The target is the non-heme iron oxygenase ferredoxin subunit from Calditrichota.

Target sequence: MGKWIEVAPEAEFTETVRVVEYDGEEIAVFRLEDGFYAINNICSHAEAPLAEGEVIDGCIVECPLHGAQFDIRTGQNLSFPAVVPVKSYPTKVENGIVYVEVED

Starting minibinder sequence: SRHERDIRRLEELLKEIEKATTKEQAFAIAYEFLEIMAAEGLKVEAVRRSIDQIERREDISLEEVKEEVTVALEALLEYVKEQLRASQ

Structure prediction before any mutation:
């Protein structure tokens, strides 16, 4: 059973990623051309914040520590040395506010 | 158990990569852990293609390859340890 937590007003995502924290997890929420997407902020191959990484081709984030790439929409690892995906989280926009669903 | 066997093999590969003296040796280790990834239910194809692409690069040093392989092995080892804990 999940719970929706508030991230930020949609208008505040013009060119930034937002990080929220819940129950010891850091979650990076990205605005992409086709919507909002959330993945765990901690790179699965190293303990580096993905929110600080470069976004490539509008849909890939590159870990700042070792350059491992992940699909922002799904969390899927896309390049060596990343061998494990990062967790992804559902998102929604209601009344102009972006939310992410976490386990309660 | 399967997880315990995989952990033991990954620990051996970590020792092997430390001692590798050629790119050929380092990439052989990278390809070897793909079977462990598959056994643990992880998707292999994108990782295999990425390793293939890196192997064709002439501008990457042995030291860089060894670092990348070590990081991958450590991540996979930690993942399999988590799977073992979850199965108990």
């Amino acid at each position: 059973m999940g719970k929706w937590i508030e991230v930020a007003p949609e208008a505040e995502f013009t060119e930034t990623v937002r990080v929220v924290e819940y129950d010891g997890e850091e979650i990076a929420v990205f605005r992409l051309e086709d919507g909002f997407y959330a993945i765990n902020n901690i790179c699965s191959h190293a303990e580096a914040p993905l929110a600080e990484g470069e976004v490539i081709d509008g849909c890939i984030v590159e870990c700042p520590l070792h350059g491992a790439q992940f699909d922002i929409r799904t969390g899927q690892n896309l390049s060596f040395p990343a061998v494990v995906p990062v967790k992804s989280y559902p998102t929604k926009v209601e009344n102009g506010i972006v939310y992410v669903e976490v386990e309660d | 158990s399967r997880h315990e066997r995989d952990i033991r093999r990954l620990e051996e590969l970590l020792k092997e990569i430390e001692k590798a003296t050629t790119k050929e040796q380092a990439f052989a280790i990278a390809y070897e852990f793909l079977e462990i990834m598959a056994a643990e239910g992880l998707k292999v194809e994108a990782v295999r293609r990425s390793i293939d692409q890196i192997e064709r690069r002439e501008d990457i040093s042995l030291e860089e390859v060894k670092e990348e392989v070590t990081v991958a092995l450590e991540a996979l080892l930690e993942y399999v340890k988590e799977q073992l804990r979850a199965s108990q």

All structures and binding effects described here are computed rather than measured.

## Step 1: Glu68 to Leu

Each edit is made on the template, the best design so far, which at first is the starting minibinder. Its Glu68, on helix 4, rests against target Phe80 and Pro81. If the Leu variant were built, would it outbind the template?

Result: Most likely, yes, by prediction. Leu keeps those contacts and also reaches target His66. A nonpolar side chain probably suits these rings better than a charged one. The edit enters the template.

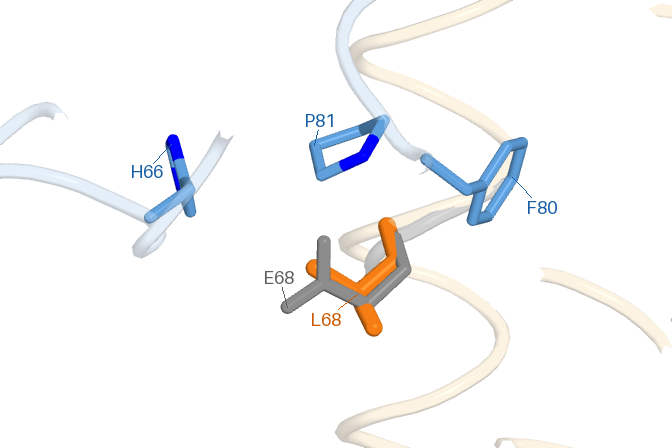
Glu68 to Leu, with the old side chain gray, the new one orange, and target His66, Phe80 and Pro81 blue. Throughout, dashed lines are the polar contacts of just the one model drawn; a bond that most other predictions lack is treated as absent in the text.

## Step 2: Ile51 to Leu

Binder Ile51, on helix 3, touches target Phe80. Claim: the Leu variant and the template bind about equally. True or false?

Result: True, their predicted binding is about equal. Leu still meets target Phe80, and binder Ala30 now does too. The two similarly sized hydrophobic side chains seem interchangeable here. The template keeps Ile.

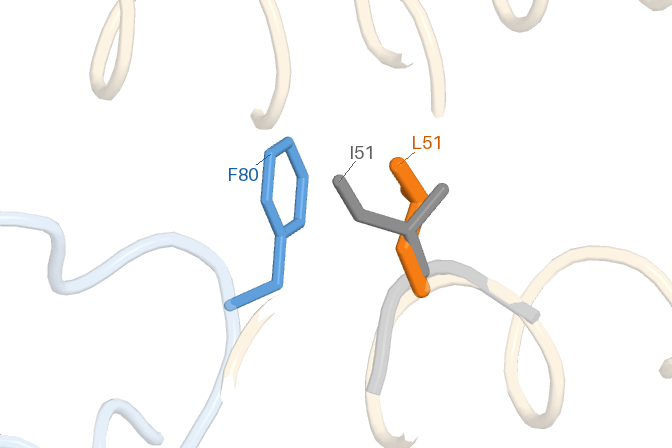
Ile51 to Leu beside target Phe80.

## Step 3: Val47 to Leu

Binder Val47, on helix 3, also lies against target Phe80. What does changing it to Leu do to affinity?

Result: It lowers predicted affinity. Leu contacts target Ser79 instead of Phe80, while binder Leu42 picks up target Val84. The longer side chain may not fit the space valine fills beside the ring. Val stays.

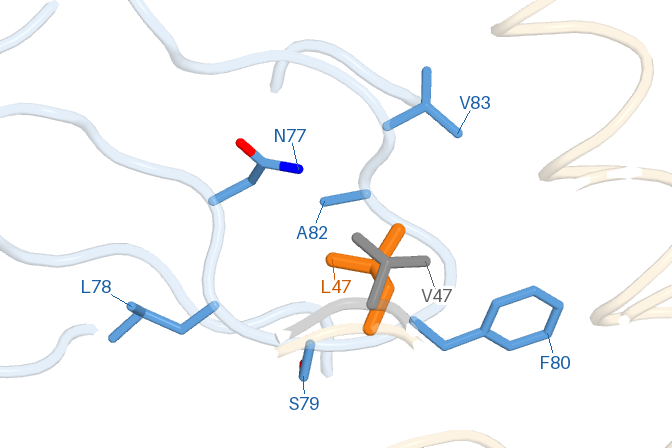
Val47 to Leu among target residues including Leu78, Ser79 and Phe80.

## Step 4: Ile51 to Thr

Binder Ile51 offers target Phe80 a purely hydrocarbon surface. What does Thr in its place do to the interaction?

Result: It loosens the modelled interaction. Thr only grazes target Phe80, and binder Ser50 loses its packing against that residue, although binder Leu42 gains contact with target Val84. Since Leu is tolerated, Thr is probably too short or too polar. Ile stays.

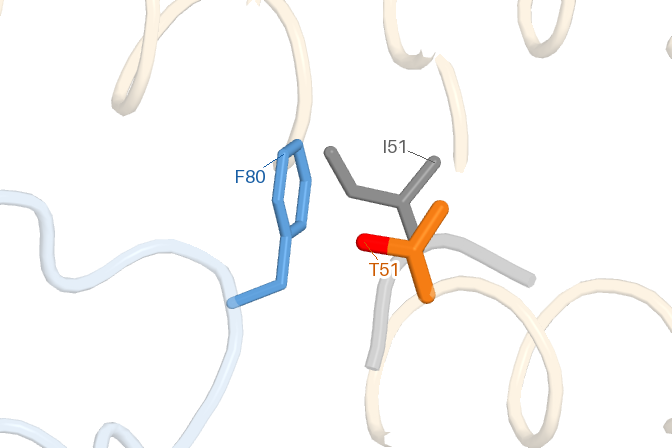
Ile51 to Thr beside target Phe80.

## Step 5: Ala75 to Leu

In the template, binder Ala75 on helix 4 lightly brushes target Ser44, His45, Val83 and Val84. Would a Leu variant bind more tightly?

Result: Probably not; it is predicted to fall short. Leu makes firmer contact with target His45 and Val83, so the contacts alone do not explain the drop. Its branched end may sit awkwardly. Ala stays.

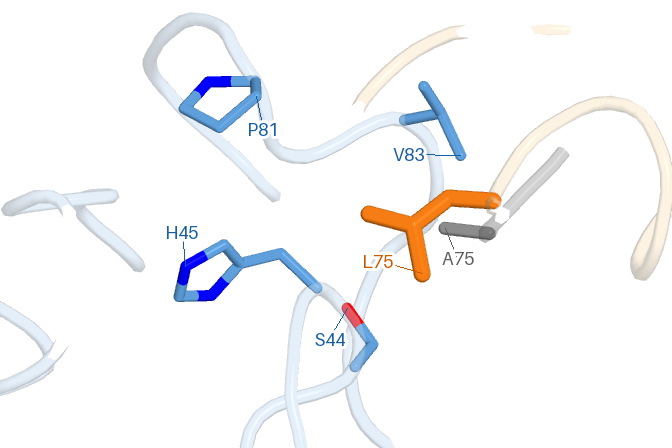
Ala75 to Leu with target Ser44, His45, Pro81 and Val83.

## Step 6: Val69 to Trp

Binder Val69, on helix 4, sits against target Phe80. Claim: the Trp variant binds about as well as the template. True or false?

Result: False; the variant is predicted to bind worse. Trp still touches target Phe80 but gains no new partner. Its large ring system may crowd the binder side chains gathered there. Val stays.

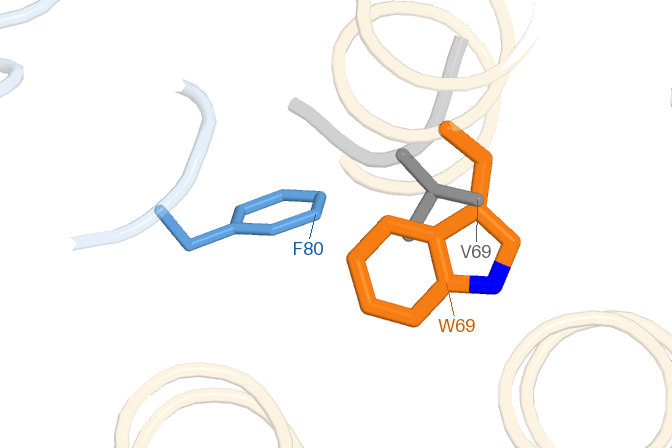
Val69 to Trp beside target Phe80.

## Step 7: Ser50 to Phe

Binder Ser50, on helix 3, nestles against target Ser79 and Phe80 and hydrogen bonds to the latter's backbone. How does Phe at this position affect affinity?

Result: Predicted affinity falls sharply, and the variant cannot be placed reliably on the target. Its side chain has no hydroxyl for the hydrogen bond and is probably too bulky so near the target's backbone. Ser stays.

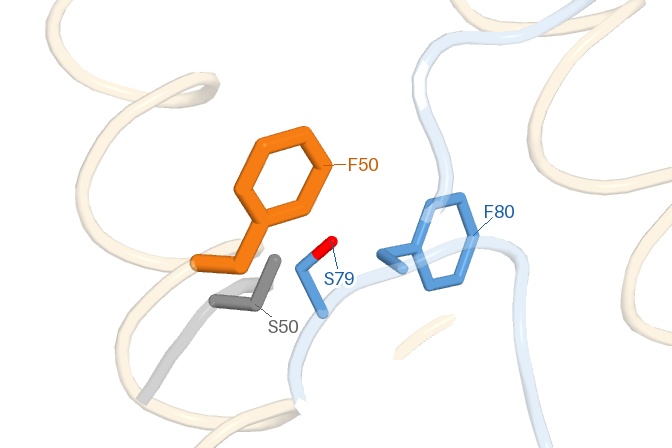
Ser50 to Phe with target Ser79 and Phe80.

## Step 8: Val47 to Tyr

Binder Val47 meets target Phe80 with a compact, nonpolar side chain. What happens to the interaction when Tyr replaces it?

Result: The computed interaction becomes far weaker, with no dependable bound structure from which to read contacts. Taken with the Leu variant, this suggests a tight space where added bulk is increasingly costly. Val stays.

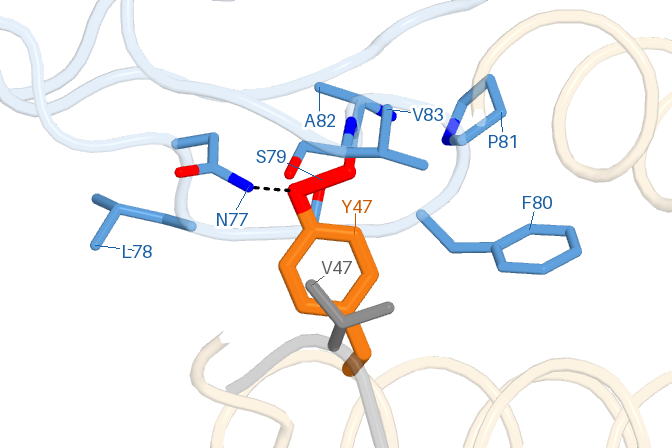
Val47 to Tyr along the target loop from Asn77 to Val83.

## Step 9: Asp6 to His

Binder Asp6, on helix 1, has no lasting contact with the target. If the His variant were built, would it beat the template?

Result: Most likely, yes; it is predicted to bind better. His makes no consistent target contact either, so the interface does not explain the gain. Removing a negative charge might help indirectly. The edit joins Leu68 in the template.

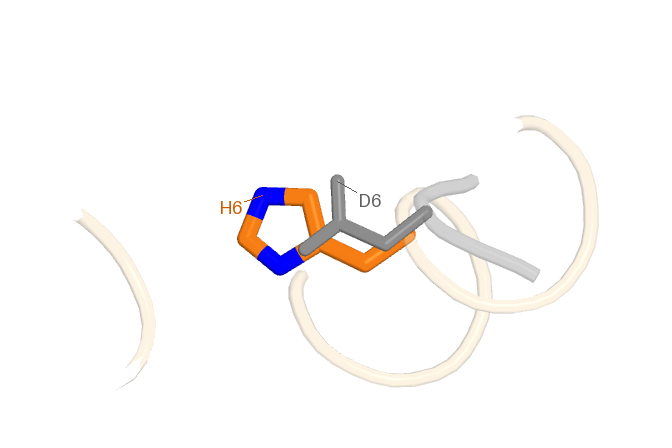
Asp6 to His, with no target residue near enough to draw.

## Step 10: Met37 to Val

Binder Met37 reaches from helix 2 to target Val83. Claim: changing it to Val leaves binding about level with the template. True or false?

Result: False; predicted binding is far worse, and the variant's placement on the target is uncertain. Valine is probably too short to reach target Val83, and its branching near the backbone suits a helix less well. Met stays.

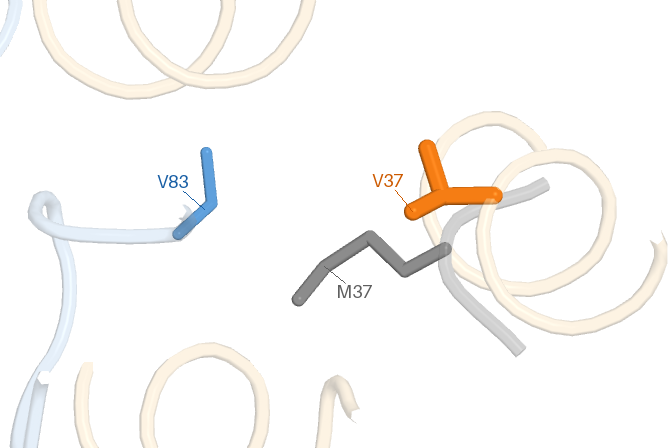
Met37 to Val, overlaid on the earlier design's pose, beside target Val83.

## Step 11: Leu68 to Ala

Binder Leu68 spans target His66, Phe80 and Pro81. What does trimming it to Ala do to affinity?

Result: It reduces the expected affinity. Ala retains target Phe80 and Pro81 but loses His66. Both Glu and Ala lack that contact and trail Leu, which suggests that nonpolar reach toward the histidine matters. Leu stays.

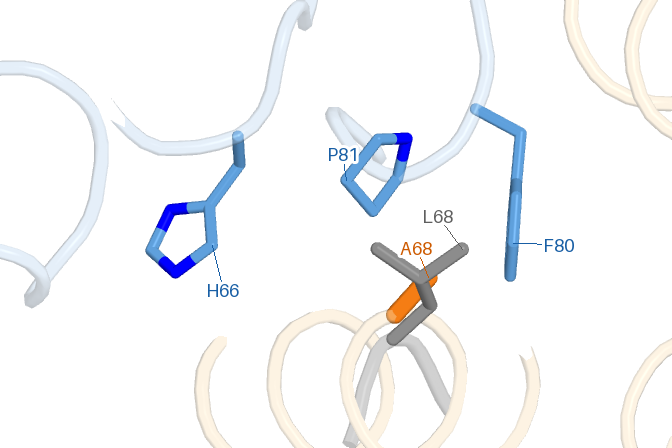
Leu68 to Ala with target His66, Phe80 and Pro81.

## Step 12: Phe33 to Ile

Binder Phe33, on helix 2, leans on target Phe80. What does exchanging it for Ile do to the interaction?

Result: It tightens the predicted interaction. Ile touches the same target residue, so no new partner accounts for the gain. A smaller aliphatic side chain may let the target's ring settle more comfortably. The edit joins His6 and Leu68 in the template.

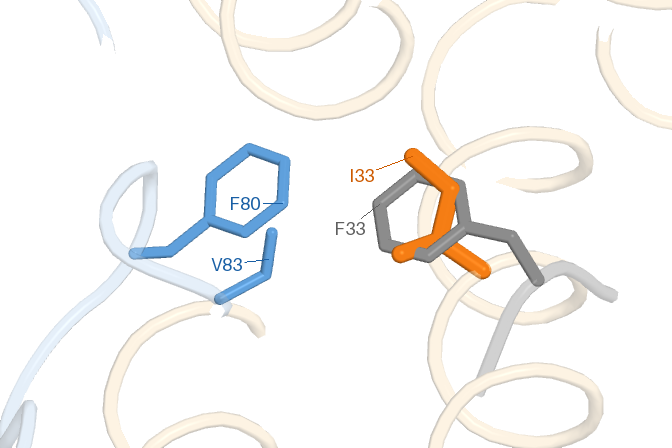
Phe33 to Ile with target Phe80 and Val83.

## Step 13: Glu67 to Thr

Binder Glu67, on helix 4, lies against target His66 and hydrogen bonds to it. Would a Thr variant outbind the template?

Result: Probably not; they are predicted to be about even. Thr loses the hydrogen bond and only skims target His66. That bond seems to add little, perhaps because water can satisfy the same groups. Glu stays.

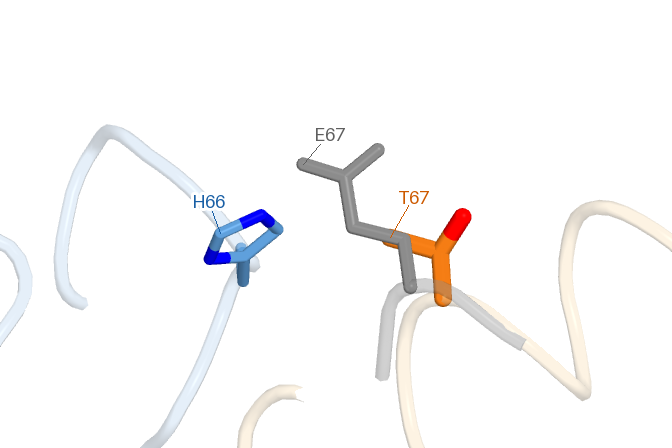
Glu67 to Thr beside target His66.

## Step 14: Ala75 to Met

In the current template, binder Ala75 rests on target His45. Claim: the Met variant binds about equally well. True or false?

Result: True, according to the prediction. Met contacts target Ser44, Ala82, Val83 and Val84 in place of His45, and binder Ala72 gains target Val83. Flexible, unbranched Met may adapt where Leu cannot, yet the wider contact brings no clear benefit. Ala stays.

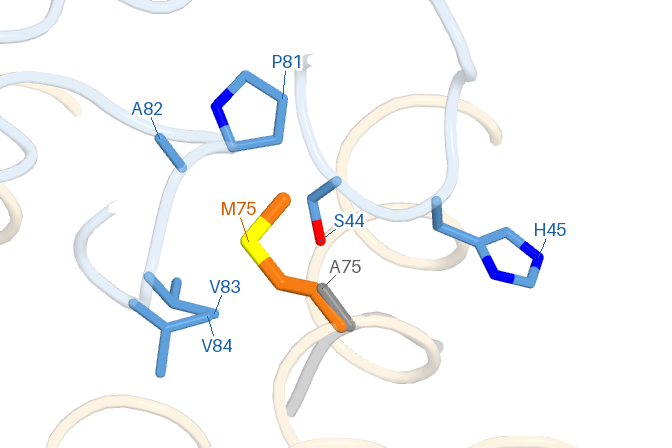
Ala75 to Met with target Ser44, His45 and Pro81 through Val84.

## Step 15: Ala30 to Ser

Binder Ala30, on helix 2, makes only glancing contact with target Phe80. What does Ser here do to affinity?

Result: It leaves computed affinity essentially unchanged. Ser contacts target Phe80 more fully, but a polar hydroxyl probably gains little beside a nonpolar ring. Ala stays.

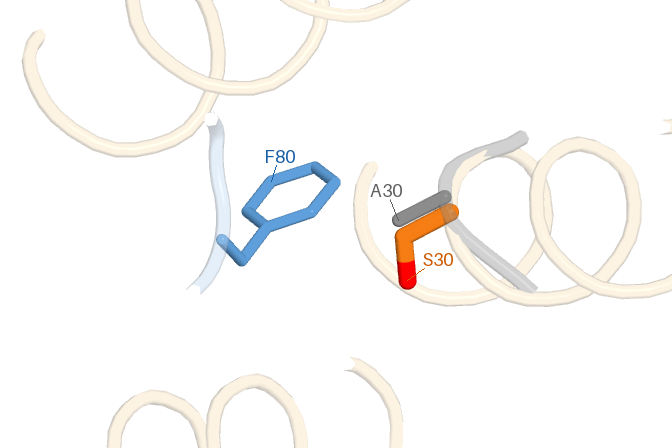
Ala30 to Ser beside target Phe80.

## Step 16: Ser50 to Ile

Binder Ser50 touches target Ser79 and Phe80, with its hydrogen bond to the Phe80 backbone. How does Ile in its place change the interaction?

Result: It greatly loosens the predicted interaction. Ile touches the same target residues without the hydrogen bond, and binder Ile33 and Ile54 both lose contact with target Phe80. As with the Phe variant, the missing hydroxyl and added bulk are likely causes, though these variants cannot separate them. Ser stays.

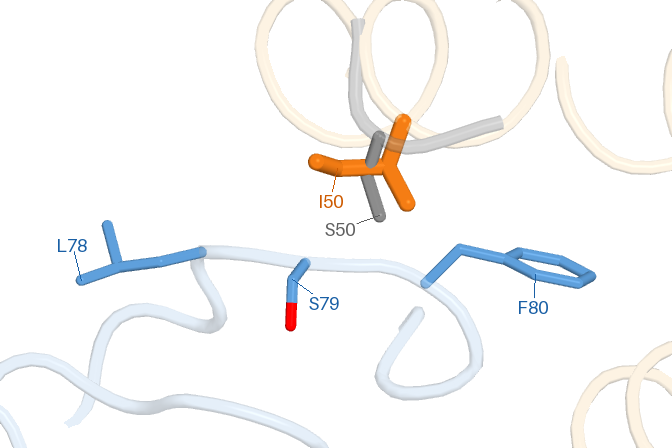
Ser50 to Ile with target Leu78, Ser79 and Phe80.

## The final design

The overall best design carries Asp6 to His, Phe33 to Ile and Glu68 to Leu. It is predicted to bind far better than the starting minibinder, and its interface is modelled with confidence.

Final sequence: SRHERHIRRLEELLKEIEKATTKEQAFAIAYEILEIMAAEGLKVEAVRRSIDQIERREDISLEEVKELVTVALEALLEYVKEQLRASQ

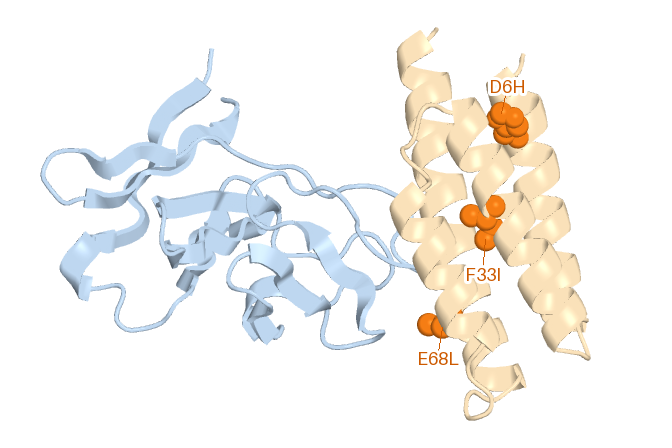
The final complex, with the target pale blue, the binder pale orange, and side chains that differ from the start as orange spheres.

## What this target wants from a binder

The predictions favor a snug, mostly aliphatic pocket around target Phe80, which sits in a loop. Binder Ile33, Val47, Ile51, Ile54, Leu68, Val69 and Ala72 line this pocket, while binder Ser50 hydrogen bonds to the target's backbone. Alongside, binder Met37 meets target Val83, binder Val71 meets target His45 and Pro81, and binder Tyr79 meets target Val84.

On the binder, the largest predicted losses argue for keeping a small hydroxyl side chain at 50, compact Val at 47 and long, flexible Met at 37. The predictions also favor Ile over Phe at 33, Ile or Leu at 51, and Leu at 68, where it reaches target His66. His is preferred to Asp at binder position 6, for reasons the contacts do not reveal. Ser at 30, Thr at 67 and Met at 75 are tolerated without clear gain.

The binder edits to avoid, by these predictions, are those that add bulk at 47, 50 or 69, shorten the side chain at 37 or 68, or place Thr at 51 or Leu at 75. A good fit around the target's loop appears to matter more than simply touching more of it.